The target is a SpoIIAA-like protein from Maricaulis.

Target sequence: MKHELEVDAENQWILVRFRGEIAEGDALALMQRAVQMPGWTPACDRIVVYEDDSDLNQLDVASFERLSAGLAEFIRAHYGDTPSRSAQVCNDVMKRVLLEFWVNLTEDGYPAKLQLFDTVQEAKAWLLRERKDRDGRD

Starting minibinder: SRFRIRYRDPERAAESKRRLVEAGEELLEEARPVISEGLYDRFARLYERFAEGEDDADTVKELFELAFENYRKLSAAQ

The predicted pose of the binder on its target:
Amino acid sequence: MKHELEVDAENQWILVRFRGEIAEGDALALMQRAVQMPGWTPACDRIVVYEDDSDLNQLDVASFERLSAGLAEFIRAHYGDTPSRSAQVCNDVMKRVLLEFWVNLTEDGYPAKLQLFDTVQEAKAWLLRERKDRDGRD
Amino acid sequence: SRFRIRYRDPERAAESKRRLVEAGEELLEEARPVISEGLYDRFARLYERFAEGEDDADTVKELFELAFENYRKLSAAQ
Repeated sequence: MKHELEVDAENQWILVRFRGEIAEGDALALMQRAVQMPGWTPACDRIVVYEDDSDLNQLDVASFERLSAGLAEFIRAHYGDTPSRSAQVCNDVMKRVLLEFWVNLTEDGYPAKLQLFDTVQEAKAWLLRERKDRDGRD
Repeated sequence: SRFRIRYRDPERAAESKRRLVEAGEELLEEARPVISEGLYDRFARLYERFAEGEDDADTVKELFELAFENYRKLSAAQ
């Protein structure tokens, strides 16, 4: 498996980088591993990067439907009532279309904000802005 | 069971739909050299109807399925 996972305790986020073939269940398995790692707390947001060499060929719409359900369950189990955010990052137009469908079709009632960005810098800026707004900092 | 493009903020919902239409048009143009004219026309027509307001869950799921088909054709053309 070429996927990379880290928990950034200082910035309070999980960072996943997908490389190569993405199998159904990979995202959930990585998230389940992340909450066992040092530095993770429910304050950790999630950044998921789809590197240029990653591919979605093994997946389909049903895979994404199951992913939405599994991640919602994961968030409820490990974050409880703590608000959190999932930032997806993809700059490849071919994969981005599929991710746009997924992000926009995730059912109402998903227990976190979910948004897609072109770059990691945009995703990080969004997370910091969301935290500032919640904390009331202007 | 049914997917819908729904955000509680109507402006957010409209923006999400606009982004989805733009992304689909980009994929369709990227796929054009490697897909049949029939598949291209079907995808393009369904996207037009989606943009015009036919955005029920069945329509959106069909678009998602067609997007996967186009993605796979592009990937296979590598």

All structures and binding effects here are computed, and only experiments could confirm them.

## Step 1: R72L

The starting design is the first parent, meaning the best design so far. Its R72, in helix 3, hydrogen-bonds to the backbone of target L59. The predicted effect of R72L on binding is neutral, so the parent stays. Leucine rests against target N57 instead, perhaps offsetting the lost bond.

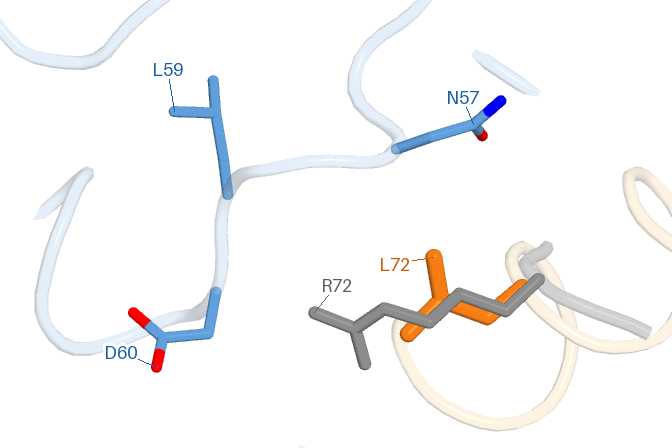
R72L near target N57, L59 and D60, with the old side chain grey, the new one orange and target residues blue. In every panel, a dashed line is a polar contact in that particular model; some don't hold up in repeat predictions, and the text doesn't count them.

## Step 2: F68M and Y71L

In binder helix 3, F68 contacts target L59, D60, V61, F64 and L98. Binder Y71 lies against target L56, N57, M94, K95 and L98 and hydrogen-bonds to the L56 backbone. The F68M/Y71L mutant is expected to bind less avidly than the parent and is dropped. Methionine keeps the phenylalanine's partners, but leucine retains only M94 and L98, making position 71 the likelier cause.

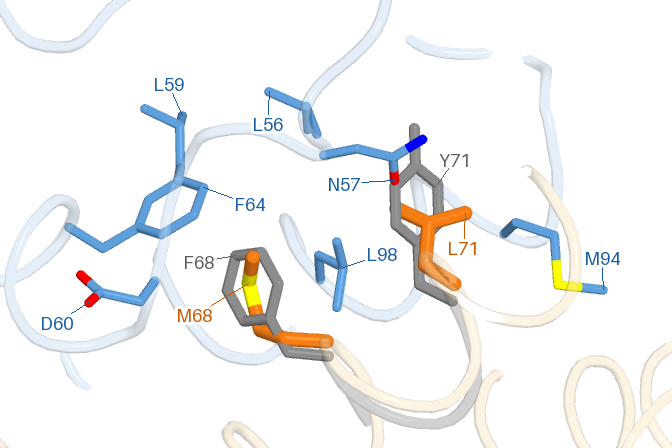
F68M and Y71L near target L56, F64, M94 and L98.

## Step 3: Y71L

Here only the binder tyrosine spanning target L56 and M94 is replaced. Under the Y71L variant, interaction is predicted to be disfavoured, and the parent stands. Leucine again touches only target M94 and L98. Shorter and without a hydroxyl, it apparently cannot bridge to the loop carrying L56.

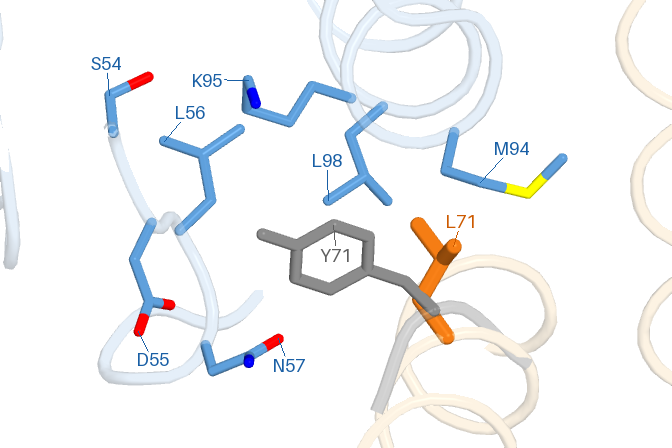
Y71L near target L56, N57, M94, K95 and L98.

## Step 4: L20S and N70I

Binder L20, in helix 1, sits against target E100 and F101, while N70, in helix 3, has no lasting target partner. Incorporating L20S and N70I is predicted to boost affinity greatly, and both are carried forward.

Serine hydrogen-bonds to target E100, and the binder shifts, bringing its F43 and F50 onto target F101. A smaller residue at 20 may permit this seating. Isoleucine makes no stable target contact but could steady the binder's fold, so neither substitution can take sole credit.

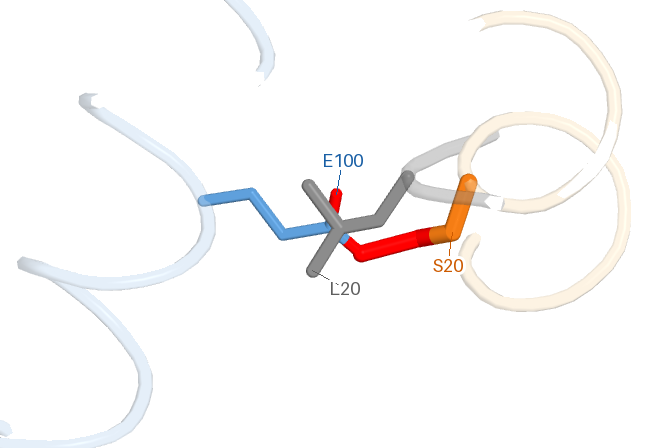
L20S beside target E100, with the old binder overlaid on the new pose.

## Step 5: R12Y and E26M

In binder helix 1, R12 grazes target Q115, L116 and F117, and E26 touches target V93. R12Y/E26M appears detrimental to modelled binding and is discarded. Tyrosine meets Q115 and methionine keeps V93, but the binder moves and its Y47 leaves target F101. Either substitution could be responsible.

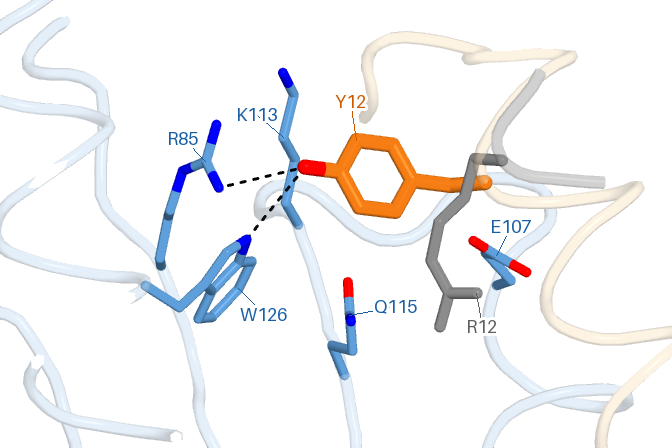
R12Y near target E107, K113 and Q115, with the old binder overlaid on the new pose.

## Step 6: A23L and E30D

Along the same binder helix, A23 lightly touches target V93 and V97, and E30 brushes target V93 and M94. Set against the parent, the A23L/E30D variant is a predicted equivalent and is not adopted. Leucine reaches target V93 and R96 while aspartate loses contact, so a gain and a loss may cancel.

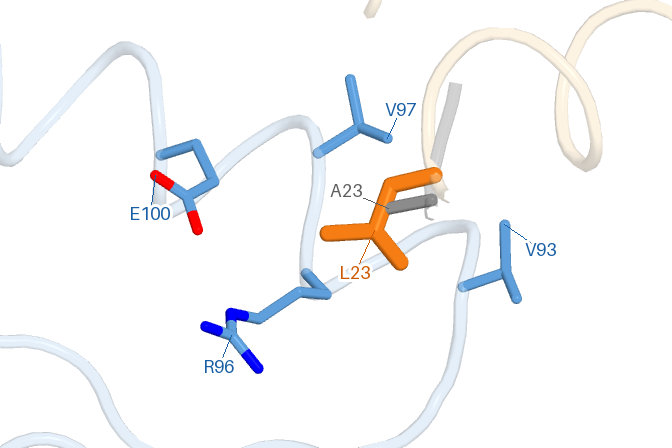
A23L near target V93, R96, V97 and E100.

## Step 7: S16L

Binder S16, in helix 1, has no persistent target contact in this parent. The computed effect of S16L on binding is neutral, leaving the parent unchanged. In a shifted pose, leucine meets target E107, and binder R12 engages target E107 and L114. Losses may balance these gains, including the bond from binder S20 to target E100 and the salt bridge from binder R19 to target D118.

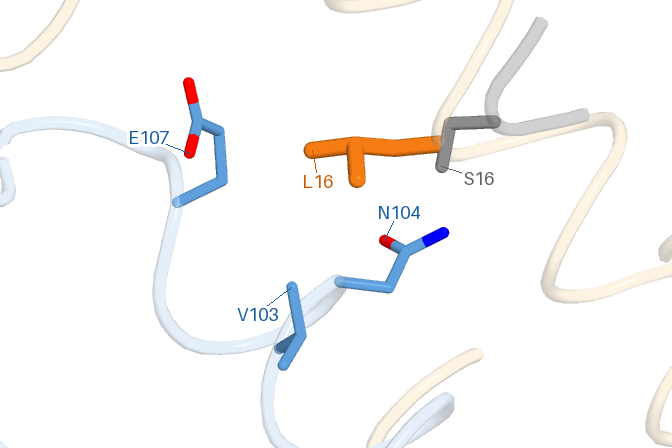
S16L near target V103, N104 and E107, with the old binder overlaid on the new pose.

## Step 8: F3R and S16L

S16L is now paired with F3R in the binder's N-terminal loop; neither old residue holds a stable target contact. The mutant is expected to bind more avidly than the parent and replaces it.

The pose shifts, with the arginine forming a salt bridge to target D108 and the leucine touching target V103. Binder R6 also reaches D108, and binder Y7 engages target N104 and E107. Since S16L alone is neutral, F3R probably drives the gain, perhaps with the leucine's help, by drawing the loop toward this acidic patch.

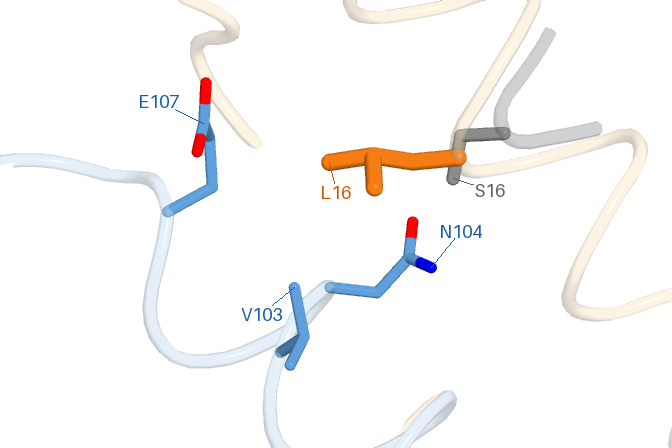
S16L beside target V103, N104 and E107, with the old binder superposed on the new pose.

## Step 9: R12V and K61H

Binder R12 now forms a salt bridge with target E107 and hydrogen bonds to Q115 and the L114 backbone. Binder K61, in helix 3, pairs with target E65 and touches V61 and L105. Under R12V/K61H, interaction is predicted to be disfavoured, so neither is kept. Valine loses contact, while histidine touches target V61 and hydrogen-bonds to E65. Losing either salt bridge could explain the decline.

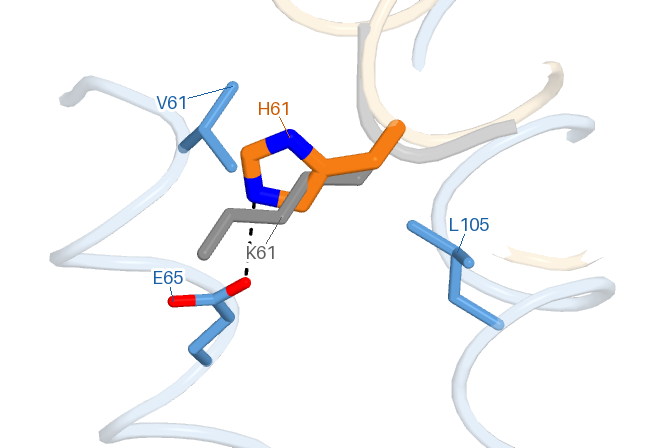
K61H near target V61, E65 and L105.

## Step 10: A67I and Y71L

In binder helix 3, A67 rests on target F101, and Y71 still bonds to the backbone of target L56. Incorporating A67I and Y71L is predicted to reduce affinity sharply, and both are rejected. Isoleucine adds target V97 and L98, but leucine again releases L56, and binder Y7 and R8 lose hydrogen bonds. Y71L probably contributes, as in step 3; the cost of A67I, if any, is unresolved.

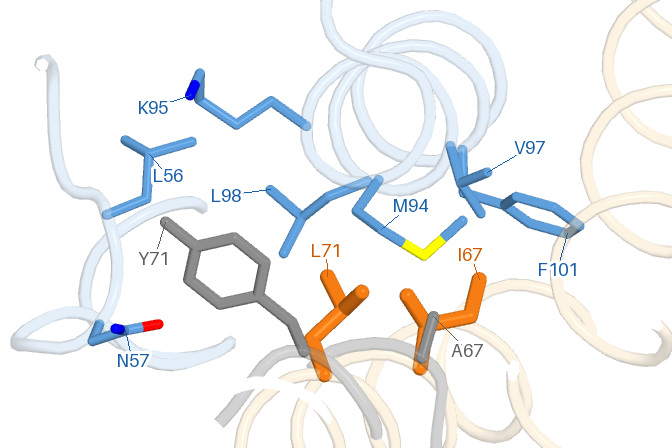
A67I and Y71L near target L56, M94, V97, L98 and F101.

## Step 11: R12P and R19E

In binder helix 1, R12 pairs with target E107, while R19 pairs with target E100 and bonds to the L116 backbone. R12P/R19E appears detrimental to predicted binding and is set aside. Neither new residue holds the target, and the pose shifts. Proline may disturb the helix, and glutamate is probably repelled by target E100.

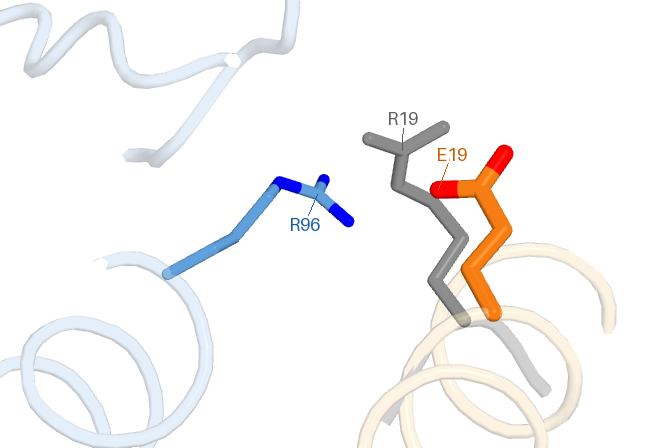
R19E near target R96, with the old binder overlaid on the new pose.

## Step 12: R12T

This substitution isolates binder R12 and its links to target E107, L114 and Q115. The R12T variant is computed to be a weaker binder than the parent, which stays. Threonine only grazes Q115, the pose shifts, and binder Y7 and R8 lose hydrogen bonds. Arginine's reach and charge seem to help hold the neighbouring loop on the target.

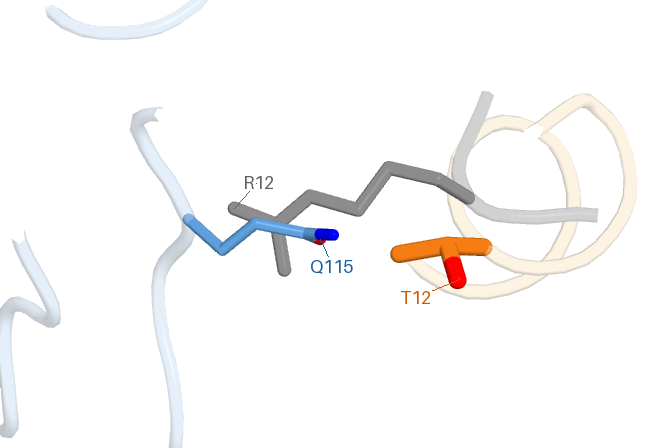
R12T near target Q115, with the old binder overlaid on the new pose.

## Step 13: I5F and R12N

Binder loop residue I5 touches target N104, and R12 retains its network around target E107. The predicted effect of I5F/R12N on binding is negative, so both are dropped. Phenylalanine merely brushes E107, asparagine has no stable partner, and binder R6 and Y7 lose contacts. Removing the arginine may suffice to explain this.

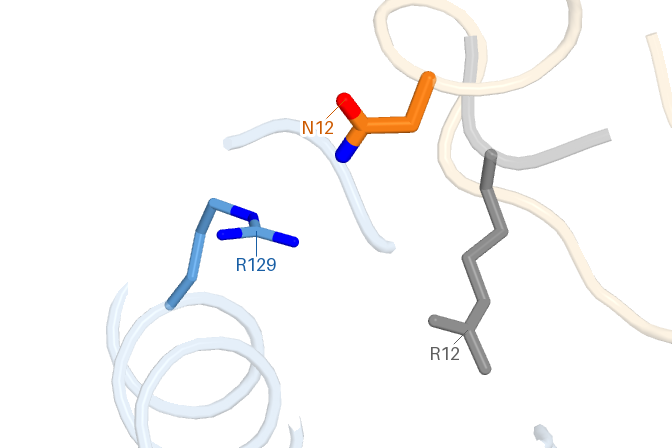
R12N with target R129, with the old binder overlaid on the new pose.

## Step 14: L74Y

Binder L74, late in helix 3, lies against target M94. The L74Y mutant is expected to bind more avidly and becomes the parent. Tyrosine keeps M94, which binder E30 now also contacts. Aromatic rings often pair well with methionine, so the broader side chain may cover it better.

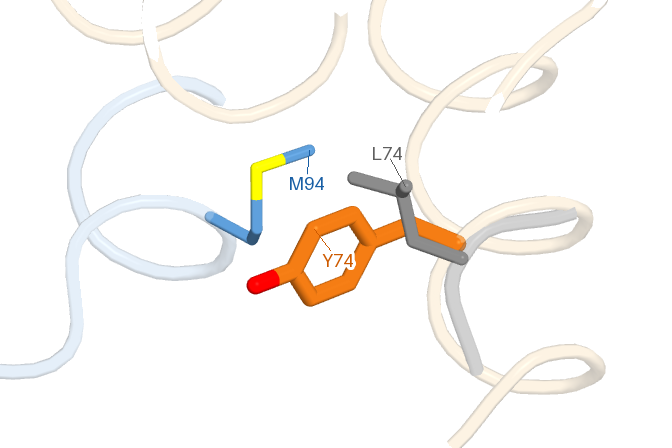
L74Y beside target M94.

## Step 15: R12N and L16I

In binder helix 1, R12 engages target E107, L114 and Q115, and L16 touches target N104 and E107. Under R12N/L16I, modelled interaction is disfavoured, and the parent is retained. Isoleucine keeps the leucine's partners and adds target V103, but asparagine holds only Q115, and binder R6 releases target D108. The missing arginine is again the likely cause.

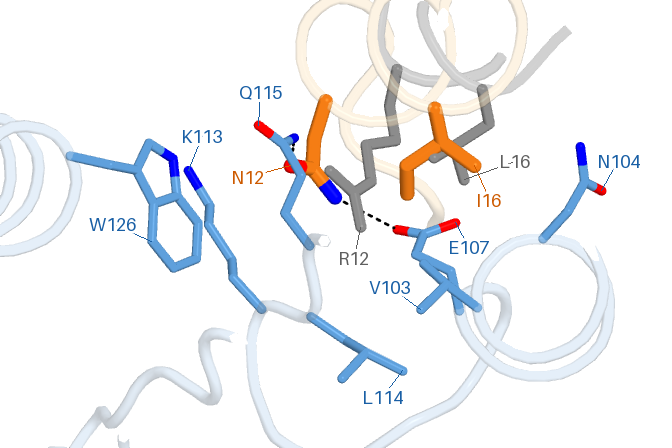
R12N and L16I near target V103, N104, E107 and Q115.

## Step 16: E65D

The binder's E65, in helix 3, touches target V61. Incorporating E65D is not expected to alter affinity, so glutamate stays. Aspartate makes the same contact, suggesting that the extra length matters little.

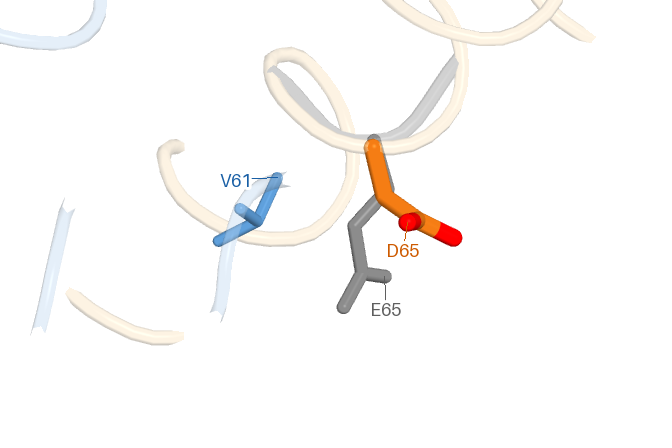
Binder E65D beside target V61.

## Step 17: L16I and L27A

In binder helix 1, L16 contacts target N104 and E107, and L27 contacts target M94 and V97. L16I/L27A appears inconsequential for predicted binding and is not carried forward. Both replacements keep those partners, which suggests some latitude in nonpolar shape and size.

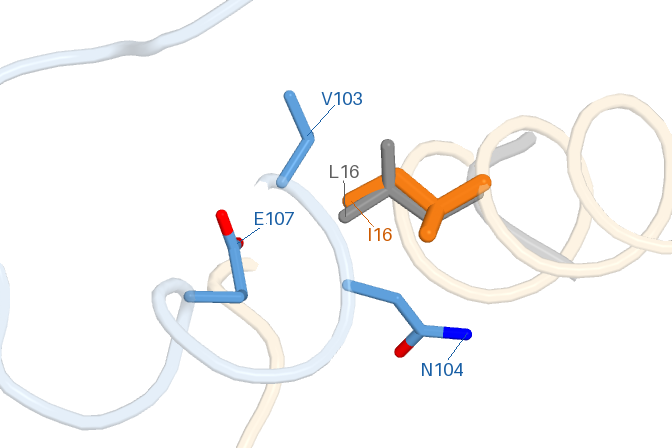
L16I near target V103, N104 and E107.

## Step 18: A23E and I70G

Binder A23, in helix 1, sits against target V97 and E100, while I70, in helix 3, skims target M94. Set against the parent, A23E/I70G is predicted to be a much weaker binder and is rejected. Glutamate gains a salt bridge with target R96 but lies near the like charge of E100. Glycine makes no stable contact and may destabilise its helix. Either liability could dominate.

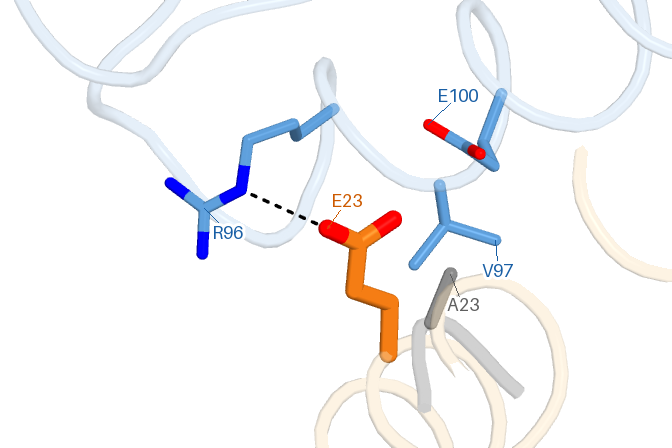
A23E near target R96, V97 and E100.

## Step 19: F64L

The binder's F64, in helix 3, nestles among target V61, F64, L98, F101 and W102. The computed effect of F64L on binding is neutral, and the parent stays. Leucine keeps all but W102, so hydrophobic bulk may matter more here than aromaticity.

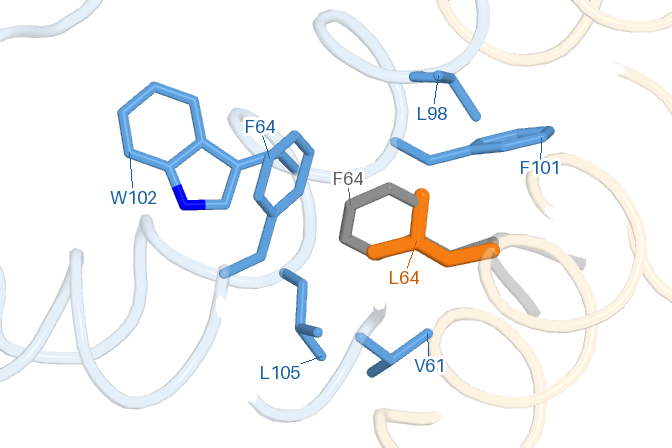
Binder F64L among target V61, F64, L98, F101, W102 and L105.

## What the target wants

The best design carries F3R, S16L, L20S, N70I and L74Y. It is predicted to bind far better than the start, with a confidently modelled interface.

Final sequence: SRRRIRYRDPERAAELKRRSVEAGEELLEEARPVISEGLYDRFARLYERFAEGEDDADTVKELFELAFEIYRKYSAAQ

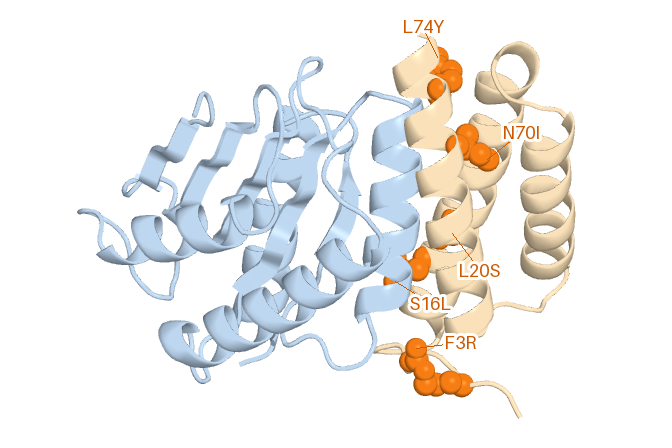
The final complex, with the target pale blue, the binder pale orange and side chains that differ from the start as orange spheres.

The predictions favour a hydrophobic face on binder helix 3, with positions 63, 64, 67 and 68 covering the patch around target F64, L98 and F101. They favour tyrosine at binder 71, reaching the backbone of target L56, and at 74, against target M94. Serine at binder 20 and isoleucine at 70 are supported only as a pair.

Toward target E100, E107 and D108, the predictions favour positive charge, supplied by binder R6, R8, R12 and R19, with the clearest evidence for R12. Arginine at binder 3 is favoured alongside leucine at 16, although its own salt bridge is absent from the final model.

Binder positions 16, 27, 64, 65 and 72 tolerate the replacements tried. The predictions argue against replacing R12, shortening Y71 to leucine, or combining an acid at 23 with glycine at 70.